# Side-chain preferences of a minibinder against a Bacteroidales HU protein

A methionine lies in the middle of the binding site, on a target helix that mixes hydrophobic and acidic side chains and leads into a strand region. The target is an HU family DNA-binding protein from Bacteroidales, and the binder is an 82-residue helical minibinder.

Target sequence: MNKTEFTKKLASRLSVSVKEAQQFMNVYQEMLGEVILDEGNMVCQGFGTFSLWQQTERMGRNPKTGTEVLISARNSIKFKPGKELLDFLNREKK

Starting binder sequence: SNEELEEAKSSNRAFVMVLRLIKDGLVAAAAGQSEEAKARARRIFNLVVRKLRERAKATGMAEEFDREAKALREELEAGLNQ

Here is the predicted structure of the unmutated complex.
């Protein structure tokens, strides 16, 4: 399932237009990034914690040529699932 | 135009929904915690309000957004003081 298909299902579940659900998804994603950059993490209680992961500069190797390639420092994220999400994923279906 | 107004209102509803979701998470994480945790929750709330308000202003919805954000700030404070 991709973002587009998920967004259509979300719009149906919330009884809103697909456009409104798309705006929600895009705005939430942007705000999440802003908070992680400014505060180092975002705790979405029950869902999980998104944390900034600052990857340092390092040397890599181009696998096709064998030459060294400088891999720039970059930001990424780490996600730790929260209890409610984990409980949902491990619930017994009835 | 009427279509432009309806699009601005729809966008503003999305901004308010995102702010509410974030506010609820901030309360859940910081209620009953240290004053430092509560101060951080307020700082994050203010950051999100500032960013979303710029978007609402760009579509002529700043006043409506400010009213909703004020109500949500009151809910945040009530939740943090529980």
């Amino acid at each position: 399932m991709n973002k587009t298909e998920f967004t259509k299902k979300l719009a149906s579940r919330l009884s809103v237009s697909v456009k409104e659900a798309q705006q929600f998804m895009n705005v939430y994603q942007e705000m999440l990034g802003e908070v992680i950059l400014d505060e180092g993490n975002m705790v979405c209680q029950g869902f999980g914690t998104f944390s900034l992961w600052q990857q340092t500069e390092r040397m890599g190797r181009n696998p096709k040529t064998g030459t060294e390639v400088l891999i720039s420092a970059r930001n990424s994220i780490k996600f730790k699932p929260g209890k409610e999400l984990l409980d949902f994923l491990n619930r017994e279906k009835k | 135009s009427n279509e432009e107004l309806e699009e601005a209102k729809s966008s503003n509803r999305a901004f308010v929904m995102v702010l509410r979701l974030i506010k609820d998470g901030l309360v859940a994480a910081a209620a009953g915690q240290s004053e430092e945790a509560k101060a951080r929750a307020r700082r994050i709330f203010n950051l999100v309000v500032r960013k979303l308000r710029e978007r609402a202003k760009a579509t002529g919805m700043a006043e409506e957004f400010d009213r909703e954000a004020k109500a949500l700030r009151e809910e945040l404070e009530a939740g943090l003081n529980q």

All structures and changes in binding described here are predictions, not measurements. Each step makes one substitution in the best design so far.

## Helix 1 and the flanks of the interface

Step 1 makes K57→E in binder helix 2, where the lysine has no steady contact with the target. The substitution is predicted to be harmless but is not kept. Glutamate makes no steady contact either, which probably explains why reversing the charge matters little.

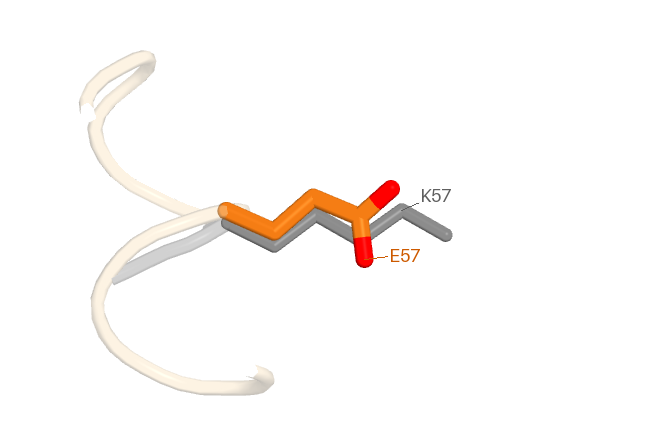
K57→E, with the old side chain gray and the new one orange; target residues, blue in other close-ups, are too distant to appear. In every panel, a dashed line is a polar contact in that particular model; a bond that most other predictions lack is treated as absent in the text.

Step 2, A14→V, alters a helix 1 alanine that rests against target Q23. The variant ranks far better and is carried forward. Valine touches both Q23 and target F24, so its extra methyl groups likely fill space beside the aromatic ring.

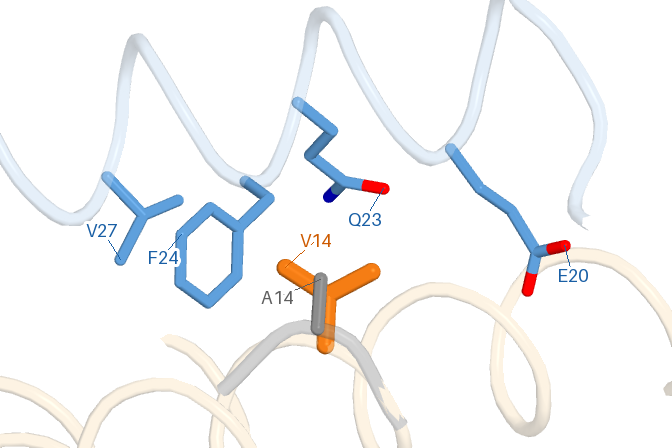
A14→V with target E20, Q23, F24 and V27.

In step 3, R40→S replaces a helix 2 arginine that lies against target E39, forms a salt bridge with it, and hydrogen-bonds to target N41, including its backbone. Binding is predicted to weaken greatly, and R40 stays. Serine has no stable partner, and binder I22 loses contact with target M31. The short, neutral side chain seems unable to replace arginine's polar network.

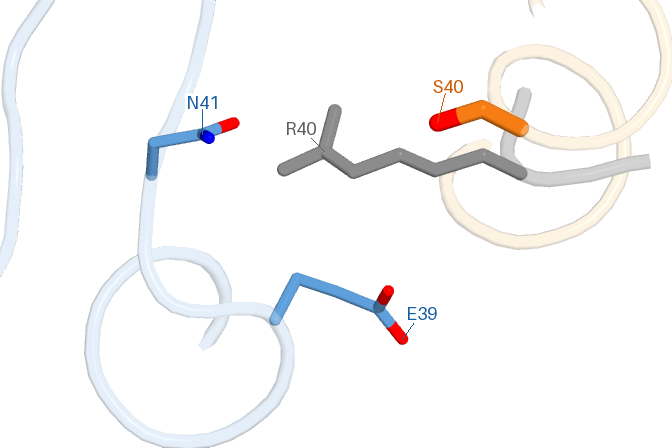
R40→S with target E39 and N41.

Step 4 introduces L72→A in helix 3, at a leucine with no lasting target contact. The ranking is about the same, and leucine is retained. Alanine also stays off the target, while binder V14 gains a contact with target V27 to no evident benefit.

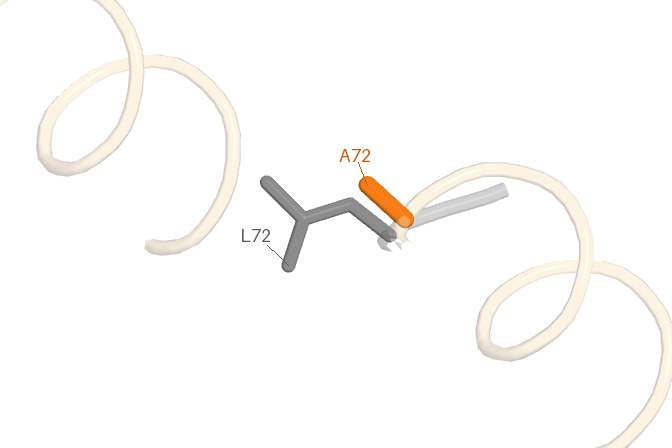
L72→A, with no target residue near enough to draw.

Step 5, G25→Y, changes a helix 1 glycine that only grazes target V43 and Q45. It is predicted to be helpful and joins the best design so far. Tyrosine packs against M42 and C44 of the target strand, probably covering surface that glycine cannot reach.

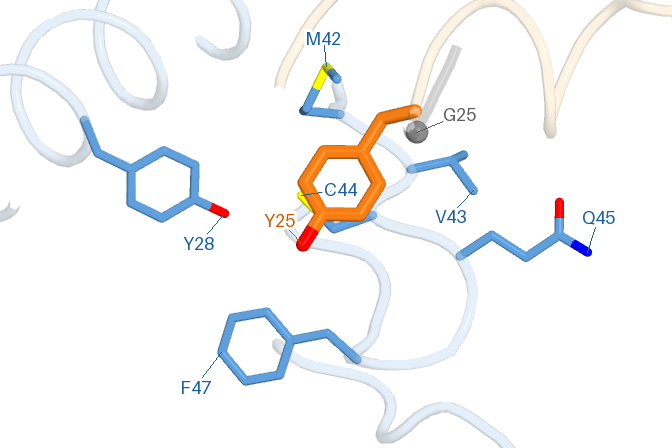
G25→Y with target Y28, M42, V43, C44, Q45 and F47.

## Contacts along the target helix

Step 6 makes K51→H in helix 2, where lysine lies against target M31 and E34 and forms a salt bridge with the latter. This variant ranks far worse and is set aside. Histidine touches both residues but lacks the salt bridge, and binder V18 loses contact with M31. A shorter, mostly uncharged side chain is probably a poor partner for the glutamate.

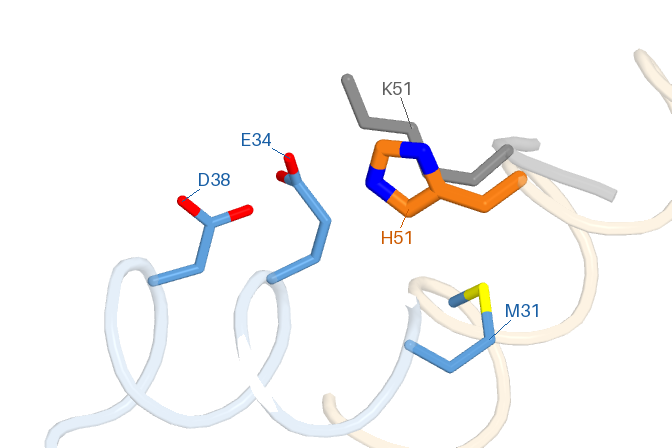
K51→H with target M31, E34 and D38.

In step 7, S11→L replaces a helix 1 serine that hydrogen-bonds to target Q23. Predicted binding is essentially unchanged, so serine remains. Leucine packs against Q23 instead, and a hydrogen bond from binder S10 to target E20 disappears. Either packing offsets the lost bonds or they contribute little.

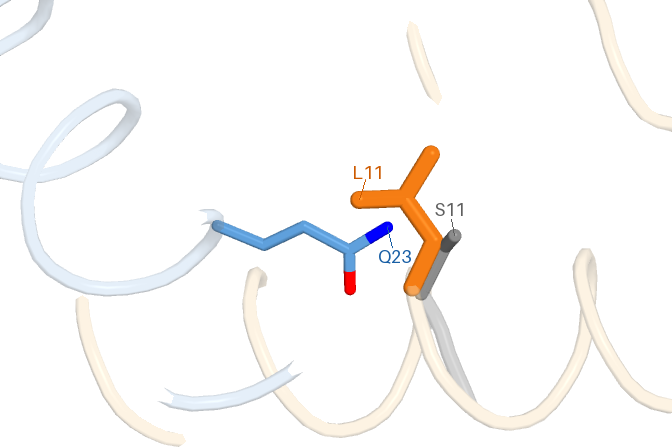
S11→L with target Q23.

Step 8, V18→F, concerns a helix 1 valine nestled among target F24, V27, Y28 and M31. The substitution is predicted to be very harmful and is dropped. No reliable model of the complex emerges, so the new contacts are unknown. The ring may be too large for a space that valine already fills.

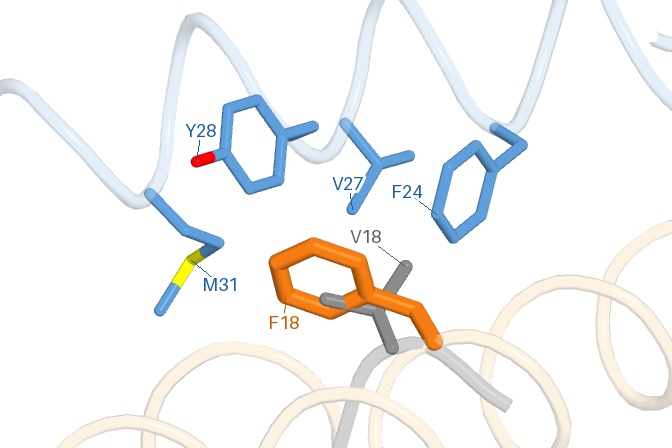
V18→F with target F24, V27, Y28 and M31.

Step 9 makes L47→R in helix 2, where leucine contacts target V35 and D38. The design ranks far worse, and L47 stays. The binder can no longer be placed with confidence. Although acidic residues are nearby, a charged group plausibly cannot replace leucine's hydrophobic packing against V35.

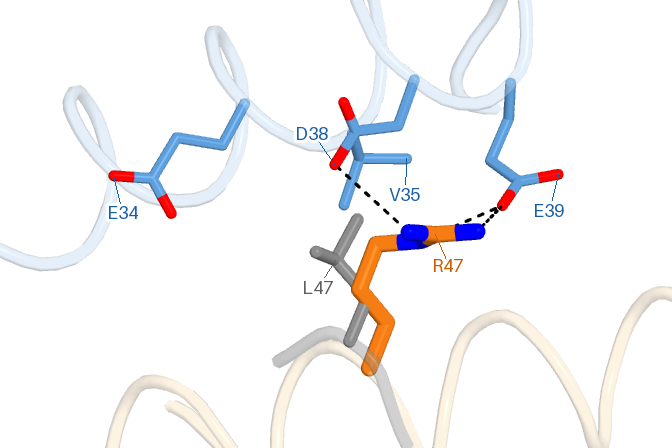
L47→R with target E34, V35, D38 and E39.

In step 10, L52→F changes a helix 2 leucine that touches target M31. A large weakening of binding is predicted, and the substitution is not kept. The binding arrangement is again uncertain, but a rigid ring might crowd the methionine or the binder's own helices.

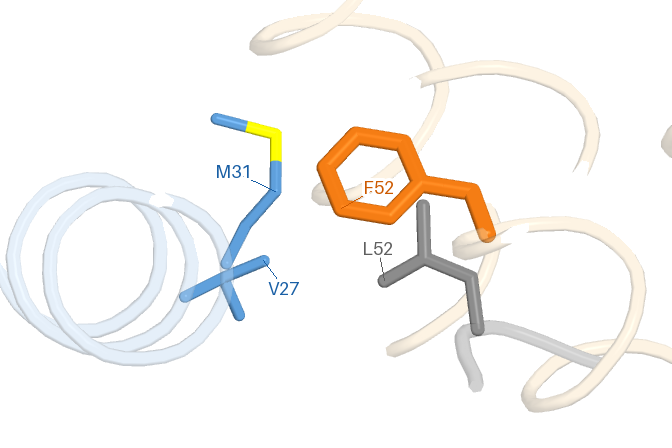
L52→F with target V27 and M31.

## The strand edge and polar rim

Step 11, A29→S, alters a helix 1 alanine resting on V43 of the target strand. The variant ranks about the same and is not adopted. Serine preserves the contact, suggesting that either small side chain fits. Binder Y25 gains contacts with target Y28 and Q45, without apparent advantage.

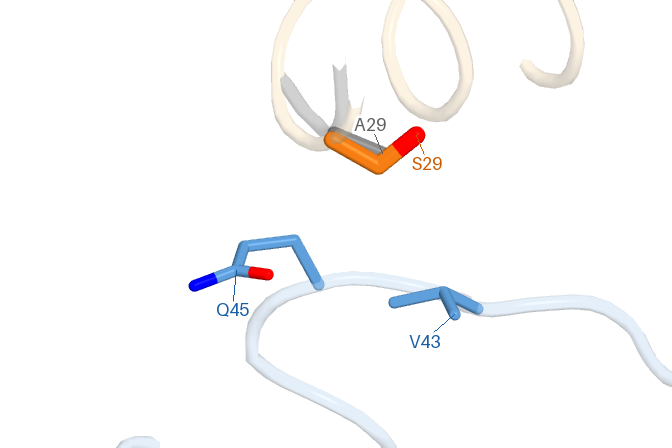
A29→S with target V43 and Q45.

Step 12 makes S11→T at the serine that hydrogen-bonds to target Q23. The substitution is predicted to be harmless, and serine again remains. Threonine keeps the bond through its own hydroxyl. Since leucine fares similarly without one, this bond is probably dispensable.

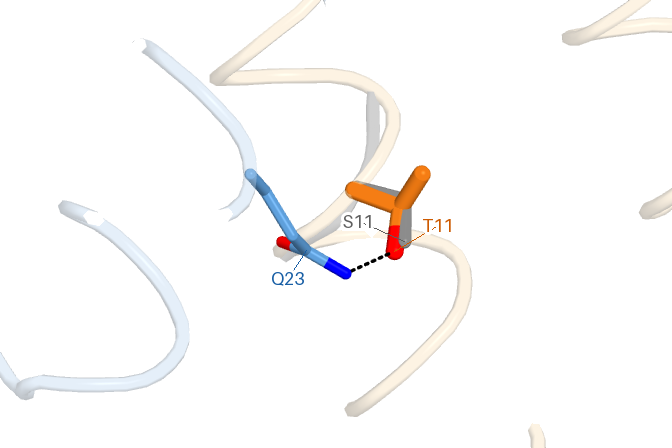
S11→T with target Q23.

In step 13, K51→E replaces the lysine that touches target M31 and pairs with target E34. It ranks far worse, leaving K51 in place. The model gives no dependable arrangement of the complex, though repulsion from E34 is a likely cause. Both histidine and glutamate thus point to a need for positive charge here.

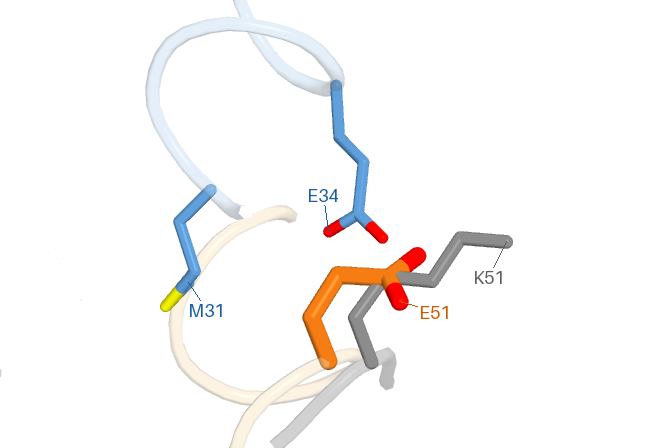
K51→E with target M31 and E34.

Step 14, S10→A, changes a helix 1 serine hydrogen-bonded to target E20. The ranking hardly moves, and S10 is retained. Alanine has no steady target contact, so the bond seems to add little, perhaps because water competes for it.

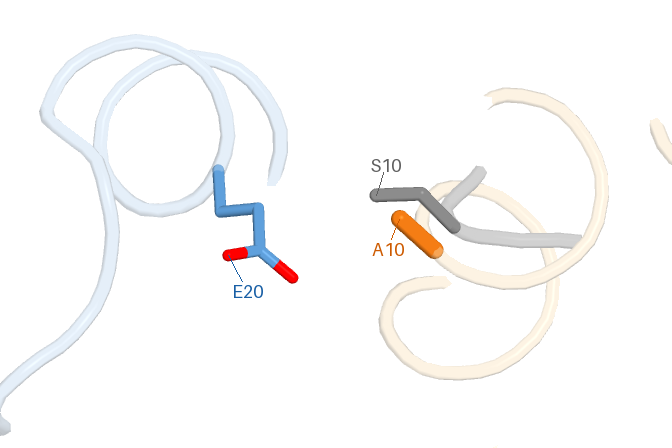
S10→A with target E20.

## The surface around target Y28

Step 15 makes I22→F in helix 1, where isoleucine touches target M31 in the best design so far. The substitution is predicted to strengthen binding and is carried forward. Phenylalanine reaches target Y28, M31, L32, V35 and M42, while binder Y25 now packs against Y28 and hydrogen-bonds to it. The ring likely fills a hydrophobic recess between the target's helix and strand.

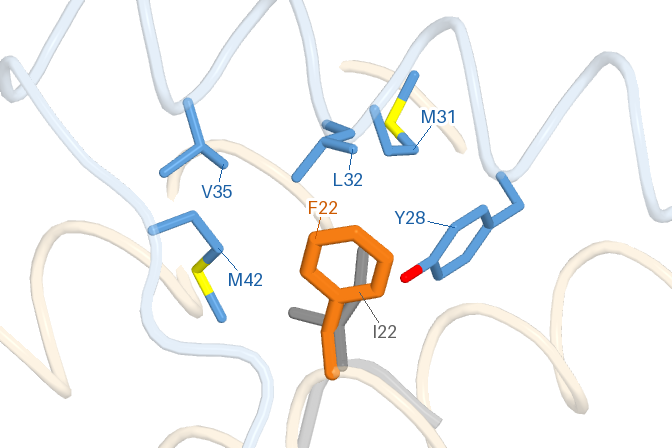
I22→F with target Y28, M31, L32, V35 and M42.

Step 16, L21→F, alters the neighboring leucine, which lies against target Y28. The variant ranks worse, so L21 stays. Phenylalanine touches target F24 and Y28, but binder Y25 loses its hydrogen bond to Y28 and its packing against Y28 and target M42. The ring seems to gain its own contact at the tyrosine's expense.

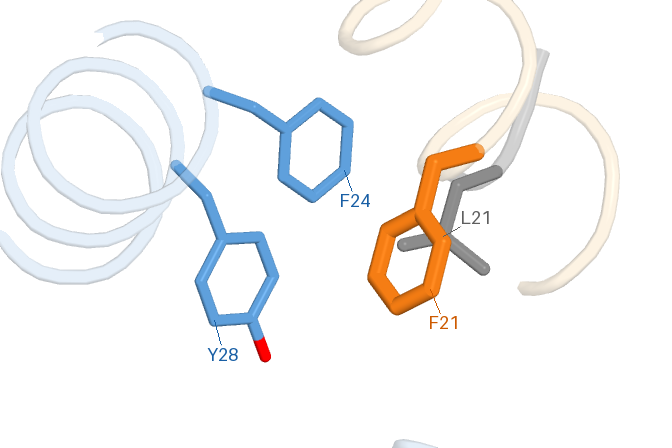
L21→F with target F24 and Y28.

## The interface as a whole

The best design overall combines A14→V, G25→Y and I22→F. It ranks far better than the start, and its interface is predicted with confidence.

Final binder sequence: SNEELEEAKSSNRVFVMVLRLFKDYLVAAAAGQSEEAKARARRIFNLVVRKLRERAKATGMAEEFDREAKALREELEAGLNQ

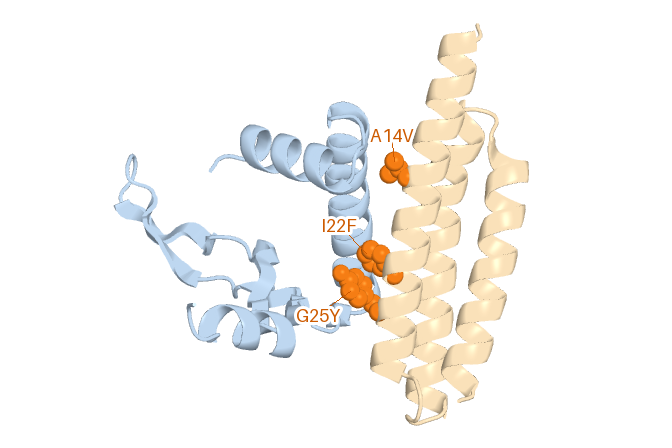
The final complex, with the target pale blue, the binder pale orange and side chains that differ from the start shown as orange spheres.

The predictions favor a hydrophobic face on binder helix 1, sized position by position. Valine suits position 14 beside target F24, phenylalanine at 22 spans the target's helix and strand, and tyrosine at 25 reaches target Y28, M42 and C44. Bulk is not favored everywhere: binder V18, L21 and L52 all rank better as aliphatic residues than as phenylalanine.

On helix 2, the predictions favor long, positive side chains at 40 and 51, facing target E39 and E34 respectively, with leucine at 47 against target V35. Binder positions 10, 11, 29, 57 and 72 tolerate the substitutions tried. The changes to avoid are shortening R40 to serine, removing or reversing the charge of K51, placing arginine at 47, and adding rings at 18, 21 or 52.